Interface mutations in a minibinder designed against a bacterial response regulatory domain-containing protein

Target sequence: MKLRSILLIDDNEADNFLHKLVIRDAGCTEQVVAVNGGQEALDYLRQAEEGLHSPPDLIFLDINMPGMDGWEFLEEYKKMQVARENQIVAVMLTTSPNPDDQEKAKQIPEISRYVNKPLSQLILEEIIREFFPGRC

Starting binder sequence: SPEEILEEFKEAFKELKEDPDSLEKKARYVRTLIAYAKAIGLKASLEKYKDAIKENFPDQIDDIEKILQ

Predicted complex (target, then binder):
């Protein structure tokens, strides 16, 4: 059974485009939604809290975004009802070479895994198998 | 290299966004997309490429589809 939706949070439209291709090729979800920053992501998730659409099953979050970055997004996200009431898997998906970012991500309970861009089909399949067994 | 092709695609994507009516930039976008997909072994159906392209370039999809074959 497919995931209902995957949310991509990344200011880079080309990365969002390419990751949509990988995700759609895997056939693991009914919908892929991309937003272009942390504030847009919060607005989208707030709409889910209001019942305007289903919450995502899986989030891919970039760290380095202008305005609200990935860390600032996570600080607001963890306060949201949608984050606490749903079993949303959140994965960091970033180009950051900084080992401090990976170590910092390990200390954040909302983050299930840290992955470097680009998202590969192999890595996506591993995530689905680990966190959504029997799905896809 | 896949990294060089990825950077060329990201540049082509940005340039087409900034000048969407350019046939040259449409062609570069399609060429770099196909090159990257081949480099990473992506097996998406043509329809899935068309859907993603249409979402980002809805007014250019007919021209892009002709180039994409």
């Amino acid at each position: 059974m497919k995931l209902r939706s995957i949310l991509l949070i990344d200011d880079n439209e080309a990365d969002n485009f390419l990751h949509k291709l990988v995700i759609r090729d895997a056939g693991c979800t009914e919908q892929v939604v991309a937003v272009n920053g942390g504030q847009e992501a919060l607005d989208y998730l707030r709409q889910a809290e209001e019942g305007l659409h289903s919450p995502p099953d899986l989030i891919f979050l970039d760290i380095n975004m202008p305005g609200m970055d990935g860390w600032e997004f996570l600080e607001e996200y963890k306060k949201m009802q949608v984050a606490r009431e749903n079993q949303i898997v959140a994965v960091m998906l970033t180009t950051s070479p900084n080992p401090d970012d990976q170590e910092k991500a390990k200390q954040i309970p909302e983050i299930s895994r840290y992955v470097n861009k680009p998202l590969s089909q192999l890595i996506l399949e591993e995530i689905i198998r680990e966190f959504f067994p029997g799905r896809c | 290299s896949p990294e060089e092709i990825l950077e060329e695609f990201k540049e082509a994507f940005k340039e087409l966004k900034e000048d969407p009516d350019s046939l040259e930039k449409k062609a570069r976008y399609v060429r770099t997309l196909i090159a990257y997909a081949k480099a990473i072994g992506l097996k998406a159906s043509l329809e899935k490429y068309k859907d993603a392209i249409k979402e980002n370039f809805p007014d250019q999809i007919d021209d892009i589809e002709k180039i994409l074959q």

The site on the target, a response regulatory domain-containing protein, was a mostly helical surface where hydrophobic Ala14, Phe17, Leu18, Leu21 and Val22 lay among charged Glu13, Asp15, Lys20, Arg24 and Asp25. The 69-residue binder covered it with three helices and a loop. All structures and outcomes were computed rather than measured, each effect coming from a comparison of predicted interfaces. Each mutant was made from and compared with the baseline, the best design up to that point, and only improvements were carried forward.

L6R replaced a leucine in binder helix 1 that only grazed target Leu18. It was predicted to be an improvement and became the baseline. Arg6 formed a salt bridge with target Asp15 and lay against Pro118, gains that probably outweighed its closeness to the target's positively charged Lys117.

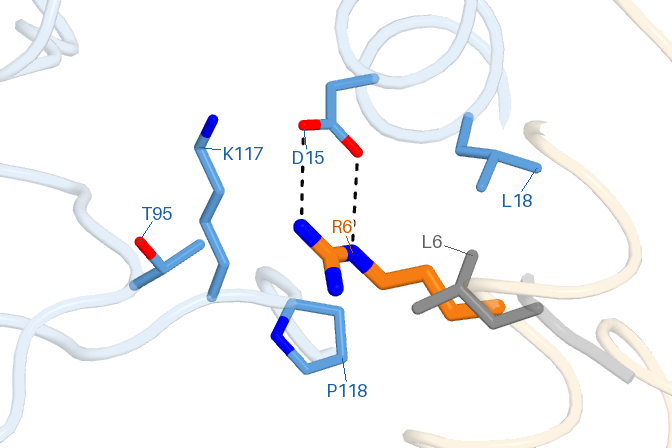
L6R, with the old side chain in gray, the new one in orange, and target Asp15, Leu18, Lys117 and Pro118 in blue. Here and below, any dashes link polar atoms that lie close in one sampled model; the discussion ignores those that don't recur across predictions.

F9M exchanged a helix 1 phenylalanine that rested on target Phe17 and Leu18. Once it was in the sequence, predicted affinity was far lower. The binder could not be placed reliably, perhaps because flexible methionine was a poor substitute for a broad, rigid ring.

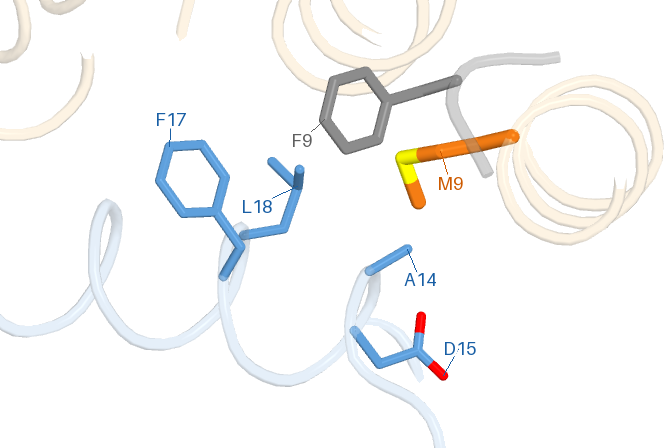
F9M beside target Ala14, Asp15, Phe17 and Leu18.

A52F enlarged a helix 3 alanine in contact with target Phe17. Following this mutation, the binder was predicted to bind far more weakly. No dependable model of the complex emerged, and the space beside that target ring may have been too tight for phenylalanine.

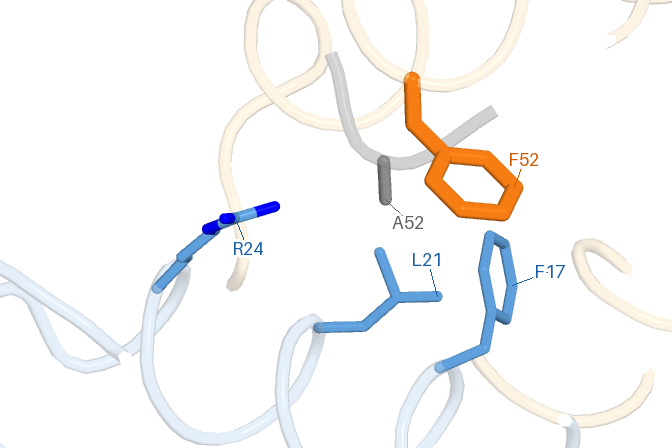
A52F overlaid on the baseline pose, with target Phe17, Leu21 and Arg24.

A44P altered a binder loop residue that touched target Asp25 and hydrogen-bonded to it through the backbone. It was likely a wash, and Ala44 was retained. Proline, which lacks an amide hydrogen, made no lasting target contact. Binder Lys48 traded its contacts with target Arg24 for a salt bridge to Asp25, which may have offset the loss.

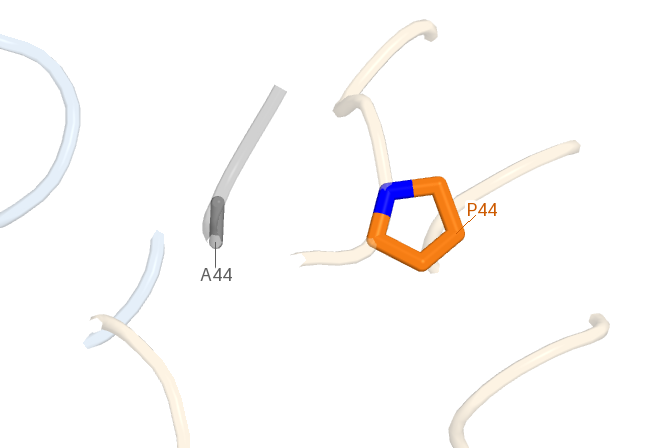
A44P, with the baseline binder overlaid on the mutant pose and no target residue near enough to draw.

R6K kept the positive charge of the binder residue that met target Asp15 and Pro118 near Lys117. With lysine in place, computed affinity was far lower, and the binding geometry was uncertain. Since arginine outperformed both leucine and lysine, its reach and forked hydrogen-bonding group probably mattered beyond charge alone.

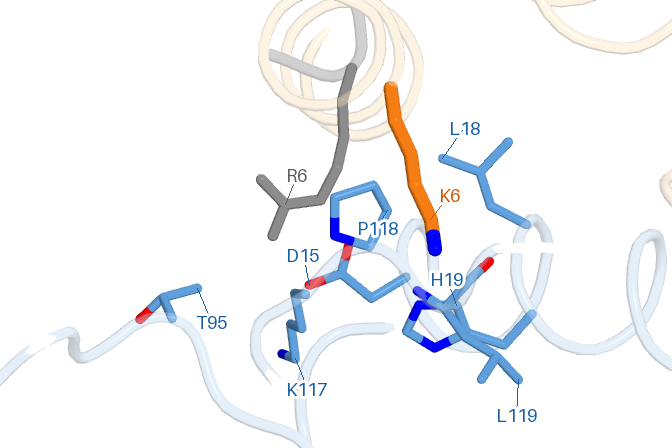
R6K overlaid on the baseline pose, with target Asp15, Leu18, Lys117 and Pro118.

I40L shifted the branch point of a helix 2 side chain that brushed target Val22. The mutant was predicted to bind more weakly. Leu40 reached target Leu18, Val22, Pro118 and Ser120 and made a backbone hydrogen bond with Gln121. However, binder Lys10 lost its salt bridge to target Asp15, and binder Arg6 left target Pro118, so the local gains may have come at the expense of helix 1.

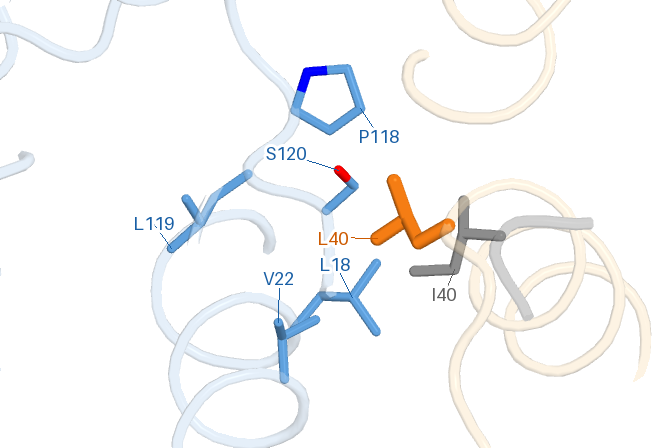
I40L among target Leu18, Val22, Pro118, Leu119 and Ser120.

K43Y replaced a binder loop lysine whose backbone hydrogen-bonded to target Asp25. It was likely a large setback, and no trustworthy arrangement of the two chains resulted. The earlier contact did not explain this, since tyrosine offers the same backbone groups.

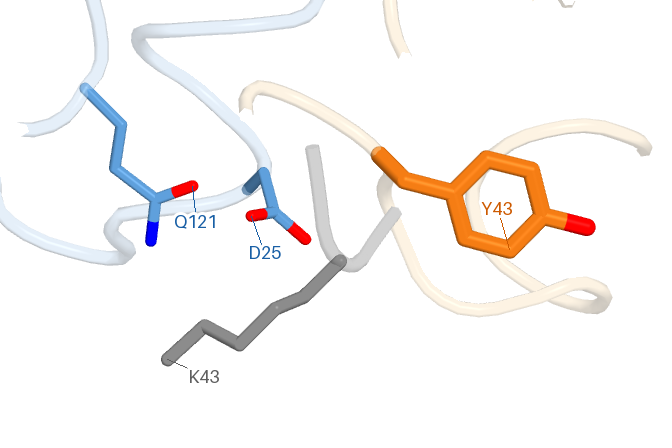
K43Y overlaid on the baseline pose, near target Asp25 and Gln121.

P2L and N56E were introduced together. Binder Pro2 had no consistent target contact, and Asn56 only skimmed target Phe17. With both mutations present, predicted affinity was higher, and the pair joined the baseline. Leu2 met target Pro118, while Glu56 lay against target Phe17 despite the like charge of nearby Glu13. Other contacts shifted, with binder Ile40 gaining target Leu18 and Pro118 and binder Phe9 moving from Leu18 to Ala14. Added packing may have helped, but neither mutation could be credited alone.

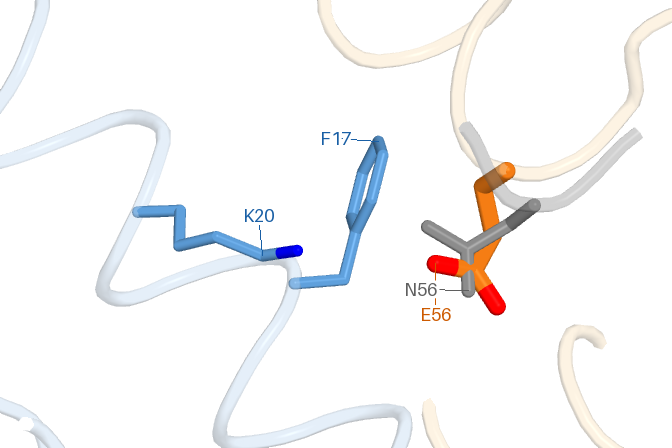
N56E beside target Phe17 and Lys20.

I40A and E56S shortened two binder side chains, the first touching target Leu18 and Pro118 and the second Phe17. Afterward, modelled binding was far weaker. Ala40 kept only Pro118, Ser56 scarcely reached Phe17, and binder Phe9 and Phe13 both lost that target ring. Reduced packing probably outweighed a new salt bridge from binder Lys17 to target Glu13, although each mutation's share was unknown.

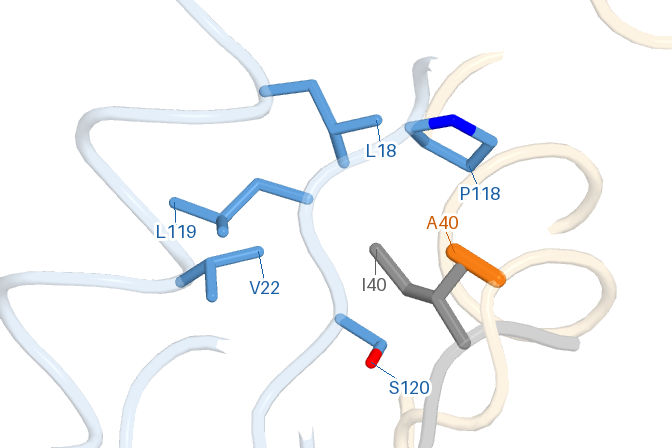
I40A with target Leu18, Val22, Pro118, Leu119 and Ser120.

E55D and E56L changed adjacent helix 3 glutamates, of which Glu55 formed salt bridges with target Lys20 and Arg24 and Glu56 touched Phe17. The pair was computed to be a major setback, leaving the binder's position unresolved. Aspartate may have been too short to bridge both basic residues, but the leucine could also have been responsible.

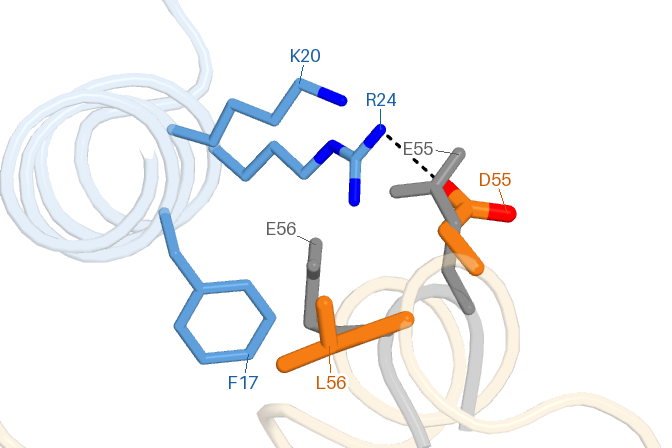
E55D and E56L near target Phe17, Lys20 and Arg24.

Y49M and I53L altered helix 3 residues that contacted target Leu21 and Phe17, respectively. Once both were present, expected affinity was much lower. Met49 had no stable target contact, whereas Leu53 still met Phe17. Binder Glu56 gained a salt bridge to target Lys20, but binder Phe9 and Phe13 came away from Phe17, suggesting that the pair disturbed the hydrophobic center.

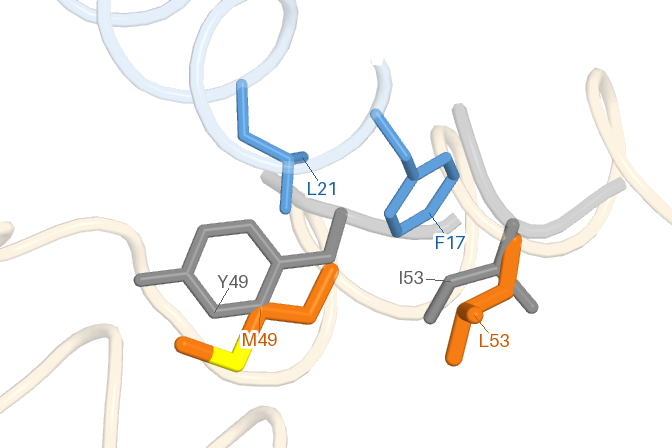
Y49M and I53L with target Phe17 and Leu21.

E55Y put an aromatic ring in place of the binder glutamate paired with target Lys20 and Arg24. Following this mutation, binding was predicted to be much weaker. The complex could not be modelled with confidence, plausibly because neutral tyrosine could supply neither salt bridge.

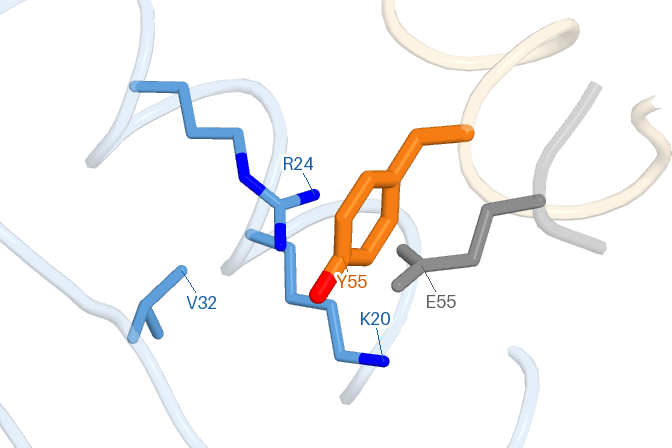
E55Y with target Lys20, Arg24 and Val32.

F13L replaced a helix 1 ring lying across target Glu13, Ala14 and Phe17. It was likely a severe setback. New contacts could not be assigned reliably, but leucine, though hydrophobic, presumably covered this surface less well.

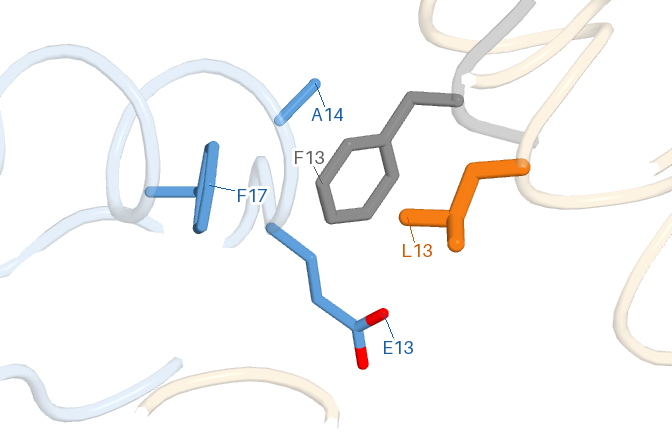
F13L beside target Glu13, Ala14 and Phe17.

F9I substituted the binder phenylalanine that now touched target Ala14 and Phe17. With isoleucine there, predicted affinity fell steeply, and no clear binding mode was found. Together with F9M, this suggested that the position needed aromatic shape as well as hydrophobicity.

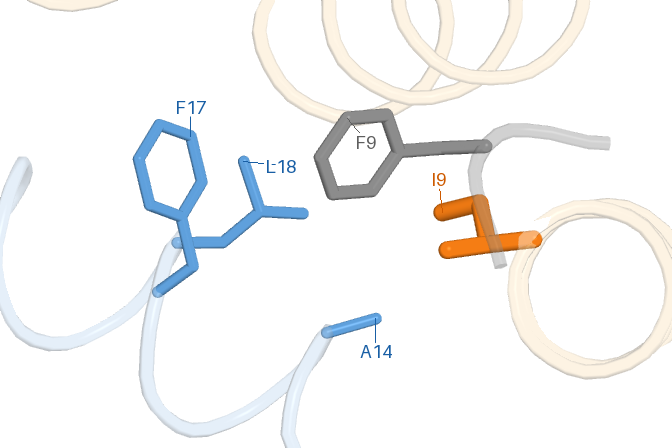
F9I near target Ala14, Phe17 and Leu18.

L42F enlarged the binder loop leucine nestled against target Leu21, Val22 and Asp25. This mutant was expected to bind far more weakly. Its placement on the target was doubtful, possibly because the ring did not fit the space that leucine had occupied.

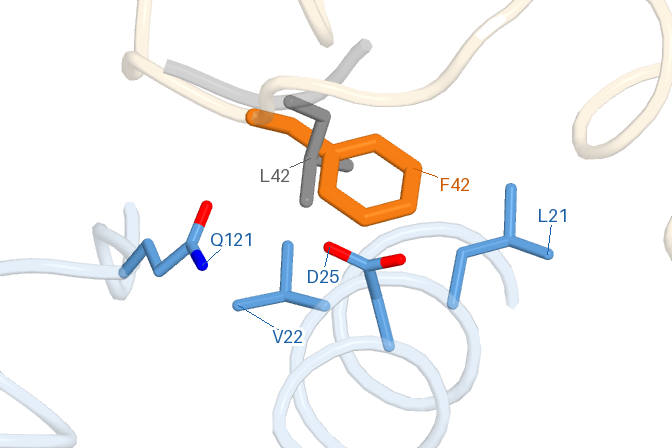
L42F among target Leu21, Val22, Asp25 and Gln121.

Y29F removed the hydroxyl from a helix 2 tyrosine resting against target Phe17. It was predicted to be a large improvement and was kept. Phe29 touched the same residue, so the contacts did not explain the gain. One possibility was that it avoided the cost of burying a polar group in nonpolar surroundings.

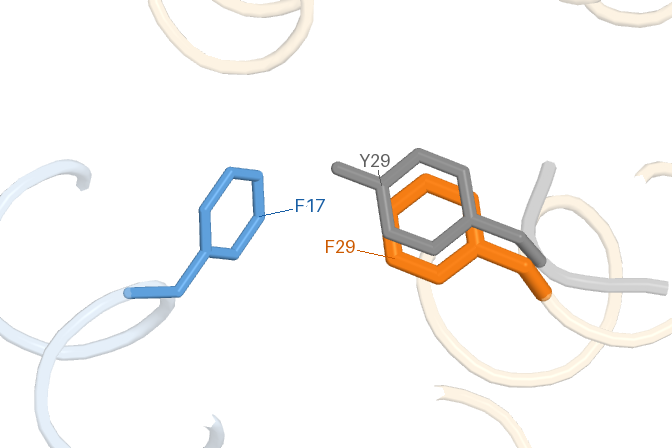
Y29F beside target Phe17.

The best design overall carried P2L, L6R, Y29F and N56E. It ranked far above the starting binder, and its interface was predicted with confidence.

Final binder sequence: SLEEIREEFKEAFKELKEDPDSLEKKARFVRTLIAYAKAIGLKASLEKYKDAIKEEFPDQIDDIEKILQ

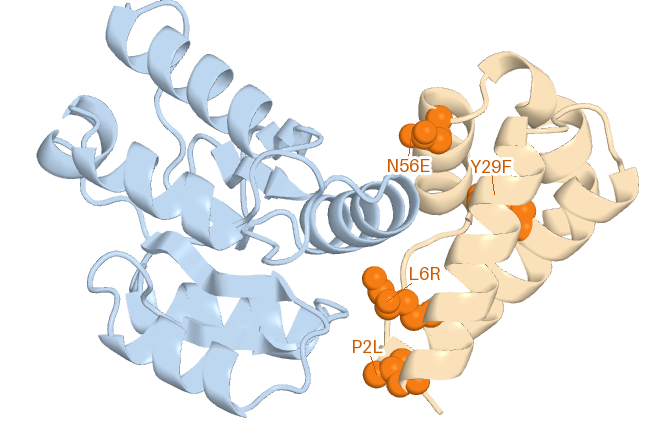
The final complex, with the target in pale blue, the binder in pale orange, and side chains that differ from the start as orange spheres.

The predictions favored a binder that enclosed target Phe17 in nonpolar side chains: phenylalanines at positions 9, 13 and 29, aliphatic Leu33 and Ile53, and a small residue at 52. Binder Leu42 and Tyr49 extended this surface over target Leu21, while binder Leu2, Tyr36 and Ile40 met target Pro118. At the rim, the predictions favored arginine at 6 opposite target Asp15 and glutamate at 55 opposite Lys20 and Arg24, and binder Lys48 paired with target Asp25. Leu2 and Glu56 were supported only as a pair. The changes predicted to be worth avoiding were loss of the rings at 9 or 13, aromatic residues at 42, 43, 52 or 55, and even the conservative exchanges R6K and I40L.